Substitutions in a minibinder against a Pseudomonas DUF1652 protein

The target was a DUF1652 domain-containing protein from Pseudomonas, modelled with this sequence: MYSKPELQRVLETAFLPSKCECVISANDSFSVKLTNAESGEIELYVTGMPLSDLSSSRSIAHLVLSLREQRDLMAKMELSMRRLA

The starting design was a 94-residue minibinder: MKKQLKIFRKMVKNLAKIMRKKGFKVKVDPKAPNKTLLEAKKGDIEFELLLELVKKKDGKDKRLRPYLVNKSPLGSEKVSKSLIEIFKEFKENN

Modelled complex:
Amino acid sequence: MYSKPELQRVLETAFLPSKCECVISANDSFSVKLTNAESGEIELYVTGMPLSDLSSSRSIAHLVLSLREQRDLMAKMELSMRRLA
Amino acid sequence: MKKQLKIFRKMVKNLAKIMRKKGFKVKVDPKAPNKTLLEAKKGDIEFELLLELVKKKDGKDKRLRPYLVNKSPLGSEKVSKSLIEIFKEFKENN
Repeated sequence: MYSKPELQRVLETAFLPSKCECVISANDSFSVKLTNAESGEIELYVTGMPLSDLSSSRSIAHLVLSLREQRDLMAKMELSMRRLA
Repeated sequence: MKKQLKIFRKMVKNLAKIMRKKGFKVKVDPKAPNKTLLEAKKGDIEFELLLELVKKKDGKDKRLRPYLVNKSPLGSEKVSKSLIEIFKEFKENN
């Protein structure tokens, strides 16, 4: 169900319009880097996630929702810091 | 840049203070004058915030860019909940 290319494709489409780059490390951990397509700035970087925990479509969906929440949270934080600077 | 570096350092200090108030053990690692890594751990919750004062490509504005490094592979939801509470208090205090 979750081959490495399938997981990458799912994640890439799940975060559009953000650009998603998935990298799988030698010890079967993976990282996700989300980049704003317009500005080219990094929105989120997550690492150290074991690939084995993404064994089902349900666990992948949960991850996607969690990462979307984190992306939105970091964007709100950046806007708050911009007002202070 | 000196005025913005002073504001940056104050923001980093305030953020670390809030994180410690929430029960996190926080290590502050100043990588450069404009770049500081905050390493946070509370039980099984572990993450890093890389805070960088950057200049926009056209050089008109400077801003703080936080990057989340999630190091809690099964605890992503817990990291998100912690960040929500930390950022809420940071926003209220600033």

The site comprised a target strand, Glu43 to Pro50, and a helical face bearing the nonpolar Leu73, Met74, Met77 and Met81 among polar and charged residues. All structures were computed, and every statement about binding rests on a prediction rather than a measurement. Substitutions were made in the binder, always in the best design so far, and were carried forward only where stated.

The first design combined Pro73Leu and Phe87Tyr. Pro73 had rested on target Gly48, Met49 and Pro50, and Phe87 on target Leu73, Met74 and Met77. The variant was predicted to roughly match the starting design. The leucine made no steady contact, while the tyrosine met target Lys76 and Met77, suggesting that the proline's contacts were dispensable.

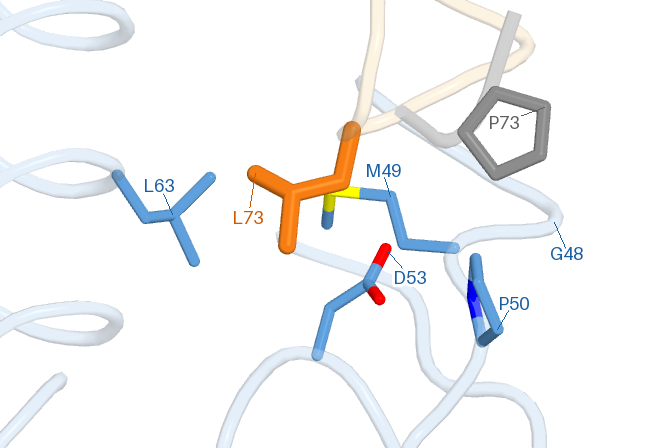
Pro73Leu near target Gly48, Met49 and Pro50, with the old side chain gray, the new one orange and target residues blue. Only one of the repeated predictions is pictured each time, with dashes for its possible hydrogen bonds; the text follows the consensus of the predictions, so the two can differ.

Ile7Val and Arg65Lys replaced residues that grazed target Leu84 and lay against target Glu41, respectively. The variant was modelled to associate about as readily as the starting design. Lys65 formed salt bridges with target Glu41 and Glu78, possibly offset by binder Phe90 leaving target Met77.

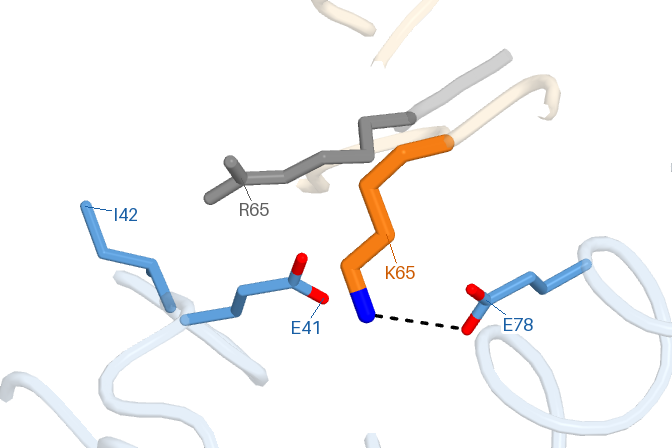
Arg65Lys near target Glu41, Ile42 and Glu78.

Asn70Ile altered a strand residue touching target Val46, and Asn94Ile altered the terminal residue, which had no steady partner. In predicted binding, the pair was a large step backward. No reliable pose emerged, so contacts could not explain the loss.

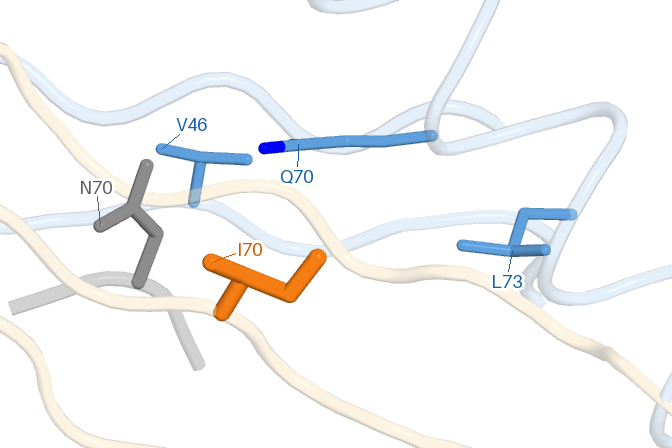
Asn70Ile, overlaid on the earlier pose, near target Val46, Gln70 and Leu73.

Met11Trp, at a helix position touching target Met81 and Leu84, was paired with Asn94Ser at the free terminus. The combination seemed binding-neutral in the model. Trp11 met target Leu84 and Ala85, and Ser94 also reached Leu84, apparently exchanging contacts without net benefit.

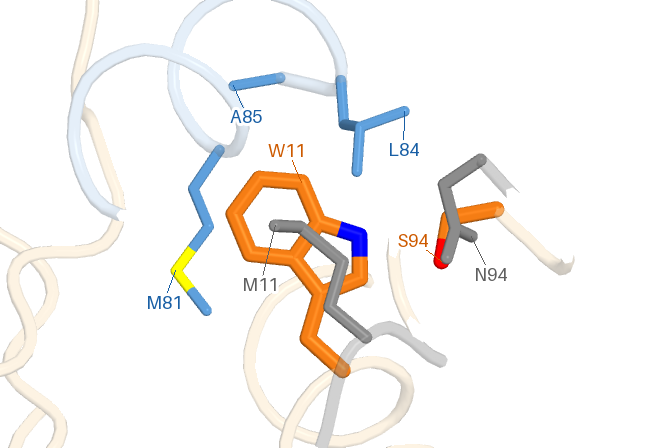
Met11Trp and Asn94Ser near target Met81, Leu84 and Ala85.

Leu64Asp and Tyr67Phe changed strand residues lying against target Met81 and Ile42, respectively. Binding was expected to fall. The binder could not be placed with confidence. A charge beside nonpolar Met81 was a plausible cause, although neither substitution was tested alone.

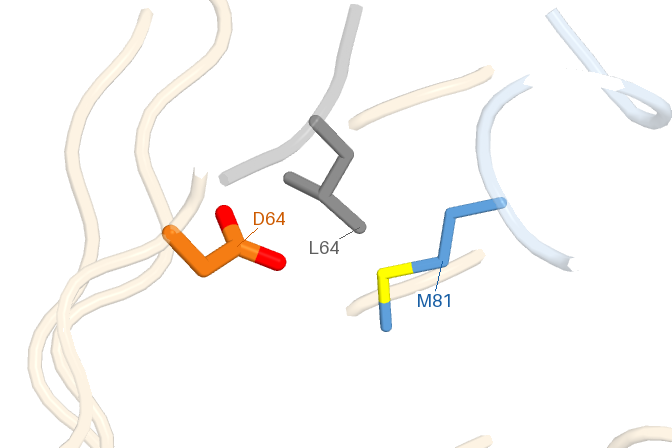
Leu64Asp, overlaid on the earlier pose, near target Met81.

Ile7Val was then made alone, shortening the side chain that grazed target Leu84. Computed binding was little different from that of the starting design. Valine settled against Leu84, suggesting that either branched side chain sufficed.

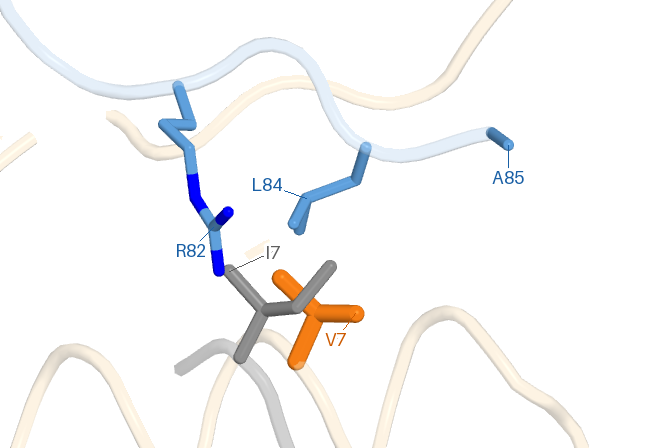
Ile7Val near target Arg82, Leu84 and Ala85.

Pro73Phe replaced the loop proline over target Gly48, Met49 and Pro50. The starting design was predicted to be about equalled. The aromatic ring reached target Met49, Pro50, Asp53 and Leu63, but covering this patch apparently added little.

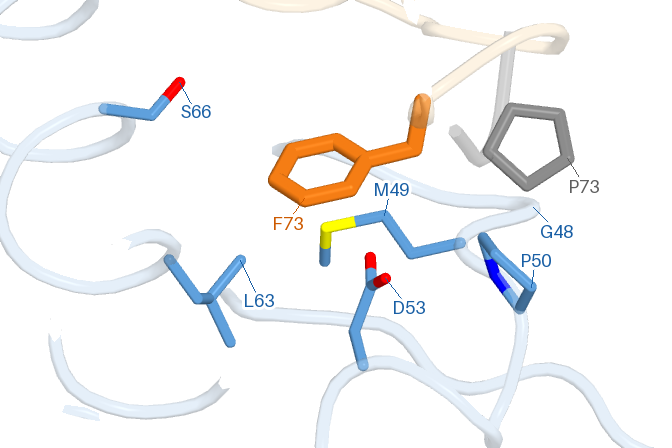
Pro73Phe near target Met49, Pro50, Asp53 and Leu63.

Pro73Ala replaced the same proline, while Leu64Pro changed a neighbor of target Met81. This variant was modelled to associate about as readily as the starting design. Ala73 only brushed target Pro50 and Asp53. Pro64 still touched Met81, consistent with a preference for nonpolar residues there.

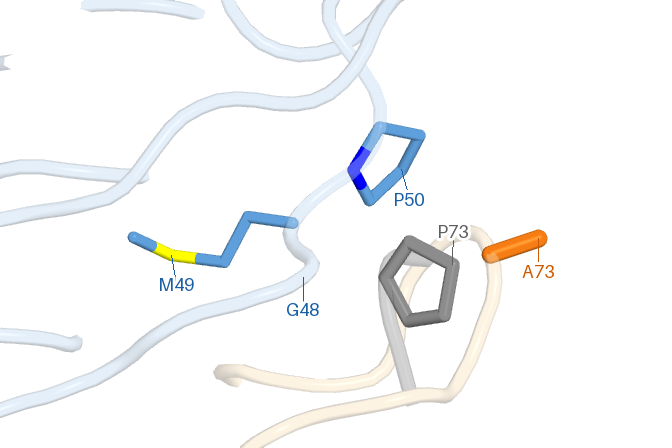
Pro73Ala near target Gly48, Met49 and Pro50.

Lys62Phe and Val69Asp lay in the same strand. Lys62 had no steady partner, and Val69 only grazed target Tyr45 and Thr47. In predicted binding, the pair was an improvement, and both were carried forward. The pose shifted, with Asp69 hydrogen bonding to target Thr47 and the Phe62 backbone to target Arg82, which also gained a salt bridge from binder Asp61. These polar links may have anchored the strand, but neither substitution could be credited alone.

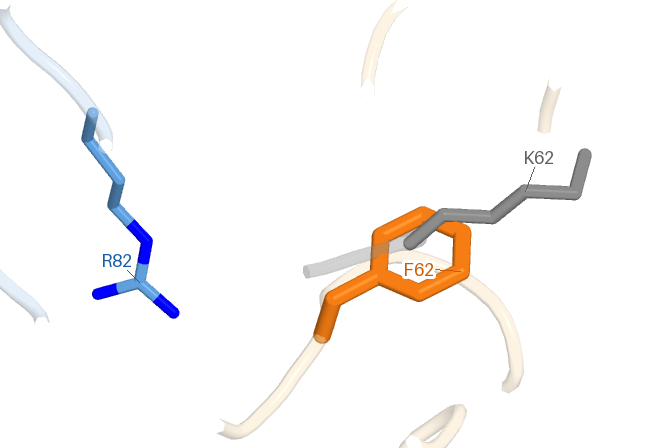
Lys62Phe near target Arg82.

Lys91Leu changed a residue of the second helix that lay against target Lys76. It seemed to help binding greatly in the model and was kept. Leucine retained that contact and added target Met77. It probably extended the nonpolar interface while removing a positive charge from beside another.

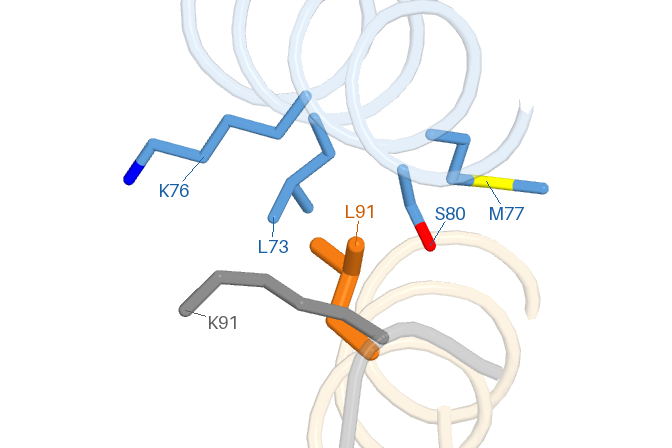
Lys91Leu near target Leu73, Lys76, Met77 and Ser80.

Arg63Val was combined with Pro66Met. Arg63 had formed salt bridges with target Glu41 and Glu78, close to the like charge of target Arg82, and Pro66 had touched target Glu43, Leu44 and Met74. Binding was expected to fall below that of the best design so far. Val63 touched only Glu41, Met66 lost Glu43, and binder Leu51 left Met74. Disturbed packing around the strand may have contributed, though the substitutions were not separated.

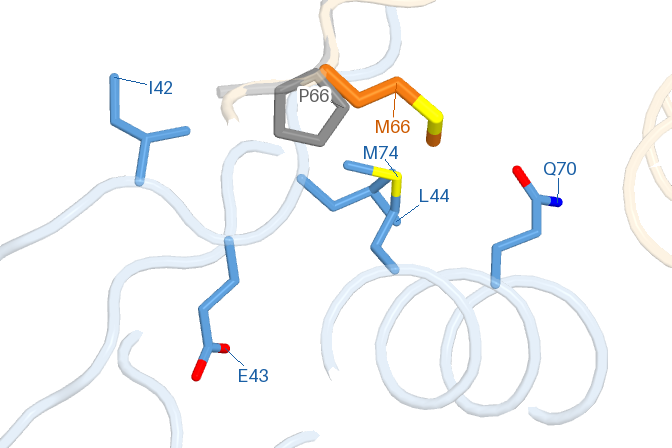
Pro66Met near target Glu43, Leu44 and Met74.

Ile7Val was revisited with Ile7 now against target Met81, Leu84 and Ala85. The variant was computed to bind much like the best design so far. Valine preserved these contacts, so the extra methyl group appeared unnecessary.

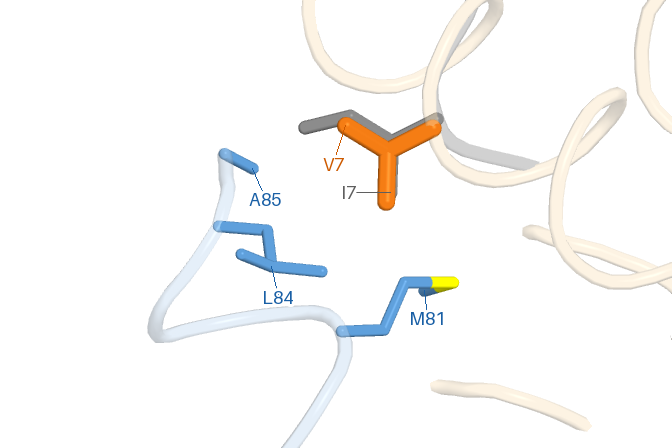
Ile7Val near target Met81, Leu84 and Ala85.

Leu74Lys placed a charge on a binder loop residue that had no steady target contact in this pose. The variant was predicted to roughly match the best design so far. Lysine likewise found no partner and probably faced solvent.

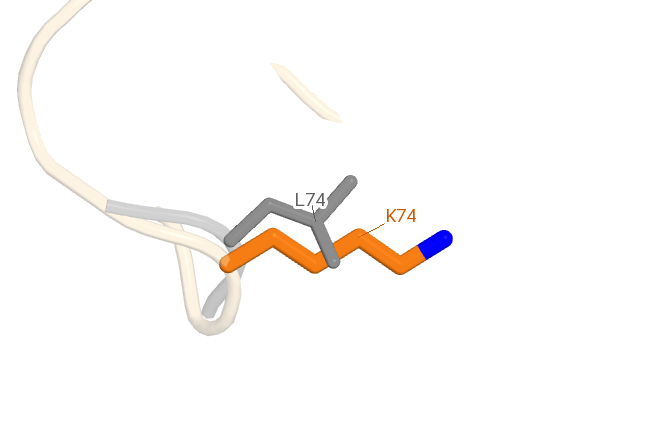
Leu74Lys, with no target residue close enough to be drawn.

Arg63Phe removed the arginine bridging target Glu41 and Glu78, and Glu77Ser changed a helix residue without a steady partner. The variant was modelled to associate about as readily as the best design so far. Phe63 lay against target Ser39 and Glu41, while Ser77 stayed free. The arginine's salt bridges therefore appeared replaceable.

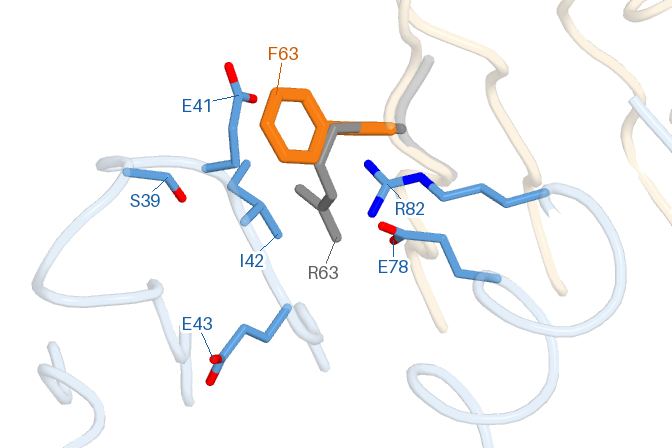
Arg63Phe near target Ser39, Glu41, Glu78 and Arg82.

Leu15Phe and Ile84Met altered both helices. Leu15 had touched target Met77, and Ile84 had sat among target Ser66, Glu69, Gln70 and Leu73. Predicted binding took a large step backward. Phe15 kept Met77, but Met84 lost Ser66 and Gln70, and binder Leu51 and Leu64 both left target Met74. Either new shape may have disrupted the fit along the target helix.

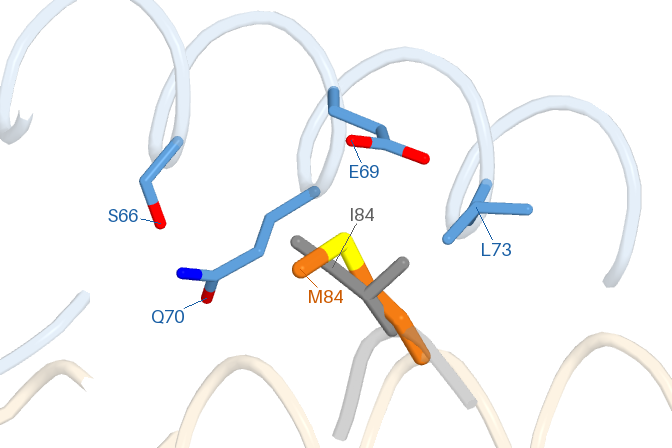
Ile84Met near target Ser66, Glu69, Gln70 and Leu73.

Asn70Arg was paired with Phe90Leu. Asn70 had hydrogen bonded to the backbone of target Thr47 and Gly48, and Phe90 had touched target Met77. The pair seemed to hurt binding in the model. Arg70 kept the Thr47 bond and reached target Val46, Met49 and Gln70 but lost Gly48, while Leu90 retained Met77. Binder Leu51 and Leu64 again left target Met74, and these losses may have outweighed the new contacts.

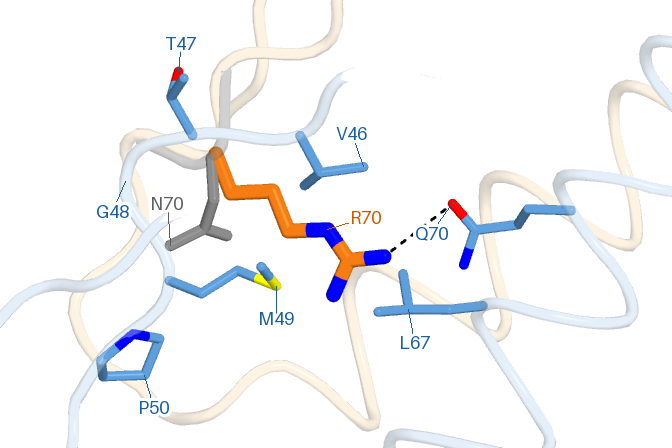
Asn70Arg near target Val46, Thr47, Gly48, Met49 and Gln70.

Ile84Lys replaced the isoleucine seated among target Ser66, Glu69, Gln70 and Leu73. Binding was expected to fall. Lysine formed a salt bridge with Glu69 but, like methionine, lost Ser66 and Gln70. The position appeared to suit a compact, branched side chain better than a long, flexible one.

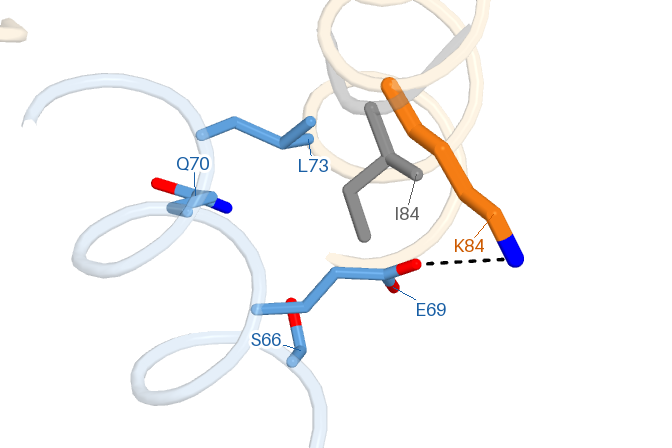
Ile84Lys near target Ser66, Glu69, Gln70 and Leu73.

Arg63Asn was combined with Leu68Ile. Arg63 had bridged target Glu41 and Glu78 near target Arg82, while Leu68 had touched target Val46 and made backbone hydrogen bonds with target Tyr45 and Thr47. The variant was predicted to be a stronger binder than the best design so far, and both substitutions were kept. Ile68 reproduced the leucine's contacts, and Asn63 touched Glu41 and hydrogen bonded to Glu78. Asparagine may have relieved repulsion from Arg82 while retaining a link to Glu78 that valine and phenylalanine lacked. Isoleucine's preference for strands could also have contributed.

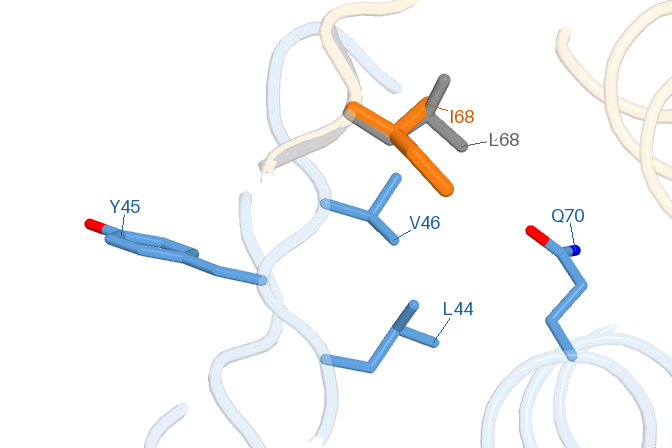
Leu68Ile near target Leu44, Tyr45, Val46 and Gln70.

The best design overall carried Lys62Phe, Arg63Asn, Leu68Ile, Val69Asp and Lys91Leu. Its interface was modelled with confidence, and it was predicted to bind far better than the starting design.

Its sequence was: MKKQLKIFRKMVKNLAKIMRKKGFKVKVDPKAPNKTLLEAKKGDIEFELLLELVKKKDGKDFNLRPYIDNKSPLGSEKVSKSLIEIFKEFLENN

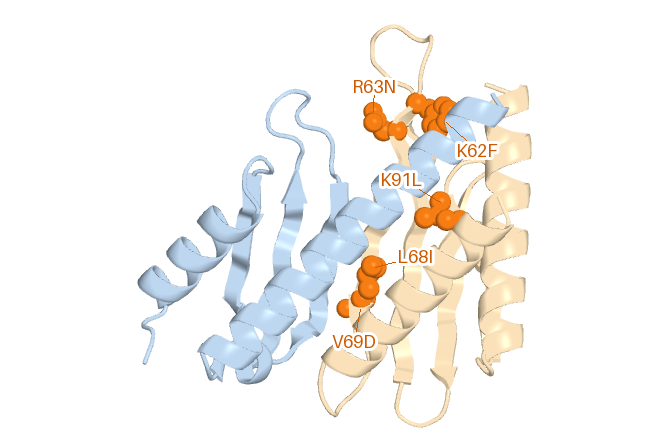
The final complex, with the target pale blue, the binder pale orange and side chains that differ from the start as orange spheres.

Overall, the predictions favored a binder that paired with the target strand and covered the nonpolar helical face. Binder Pro66, Ile68 and Asn70 supplied backbone hydrogen bonds to target Tyr45 and Thr47. Short polar side chains supported the pairing, with binder Asp69 bonding to target Thr47, Asn70 to target Gly48 and Asn63 to target Glu78. Binder Asp61 and Phe62 engaged target Arg82.

Against the helix, the predictions favored nonpolar side chains: binder Ile84 and Phe87 at target Leu73, binder Leu51 and Leu64 at target Met74, and binder Leu15, Phe90 and Leu91 at target Met77. Leucine in place of lysine at binder position 91 gave the clearest single gain, whereas positions 7, 73 and 74 tolerated the changes tried. The predictions disfavored lysine at position 84, despite its salt bridge, and designs that drew binder Leu51 away from target Met74. Paired substitutions, which were less conclusive, also argued against aspartate at binder position 64, methionine at 66 or 84, phenylalanine at 15 and replacement of Asn70.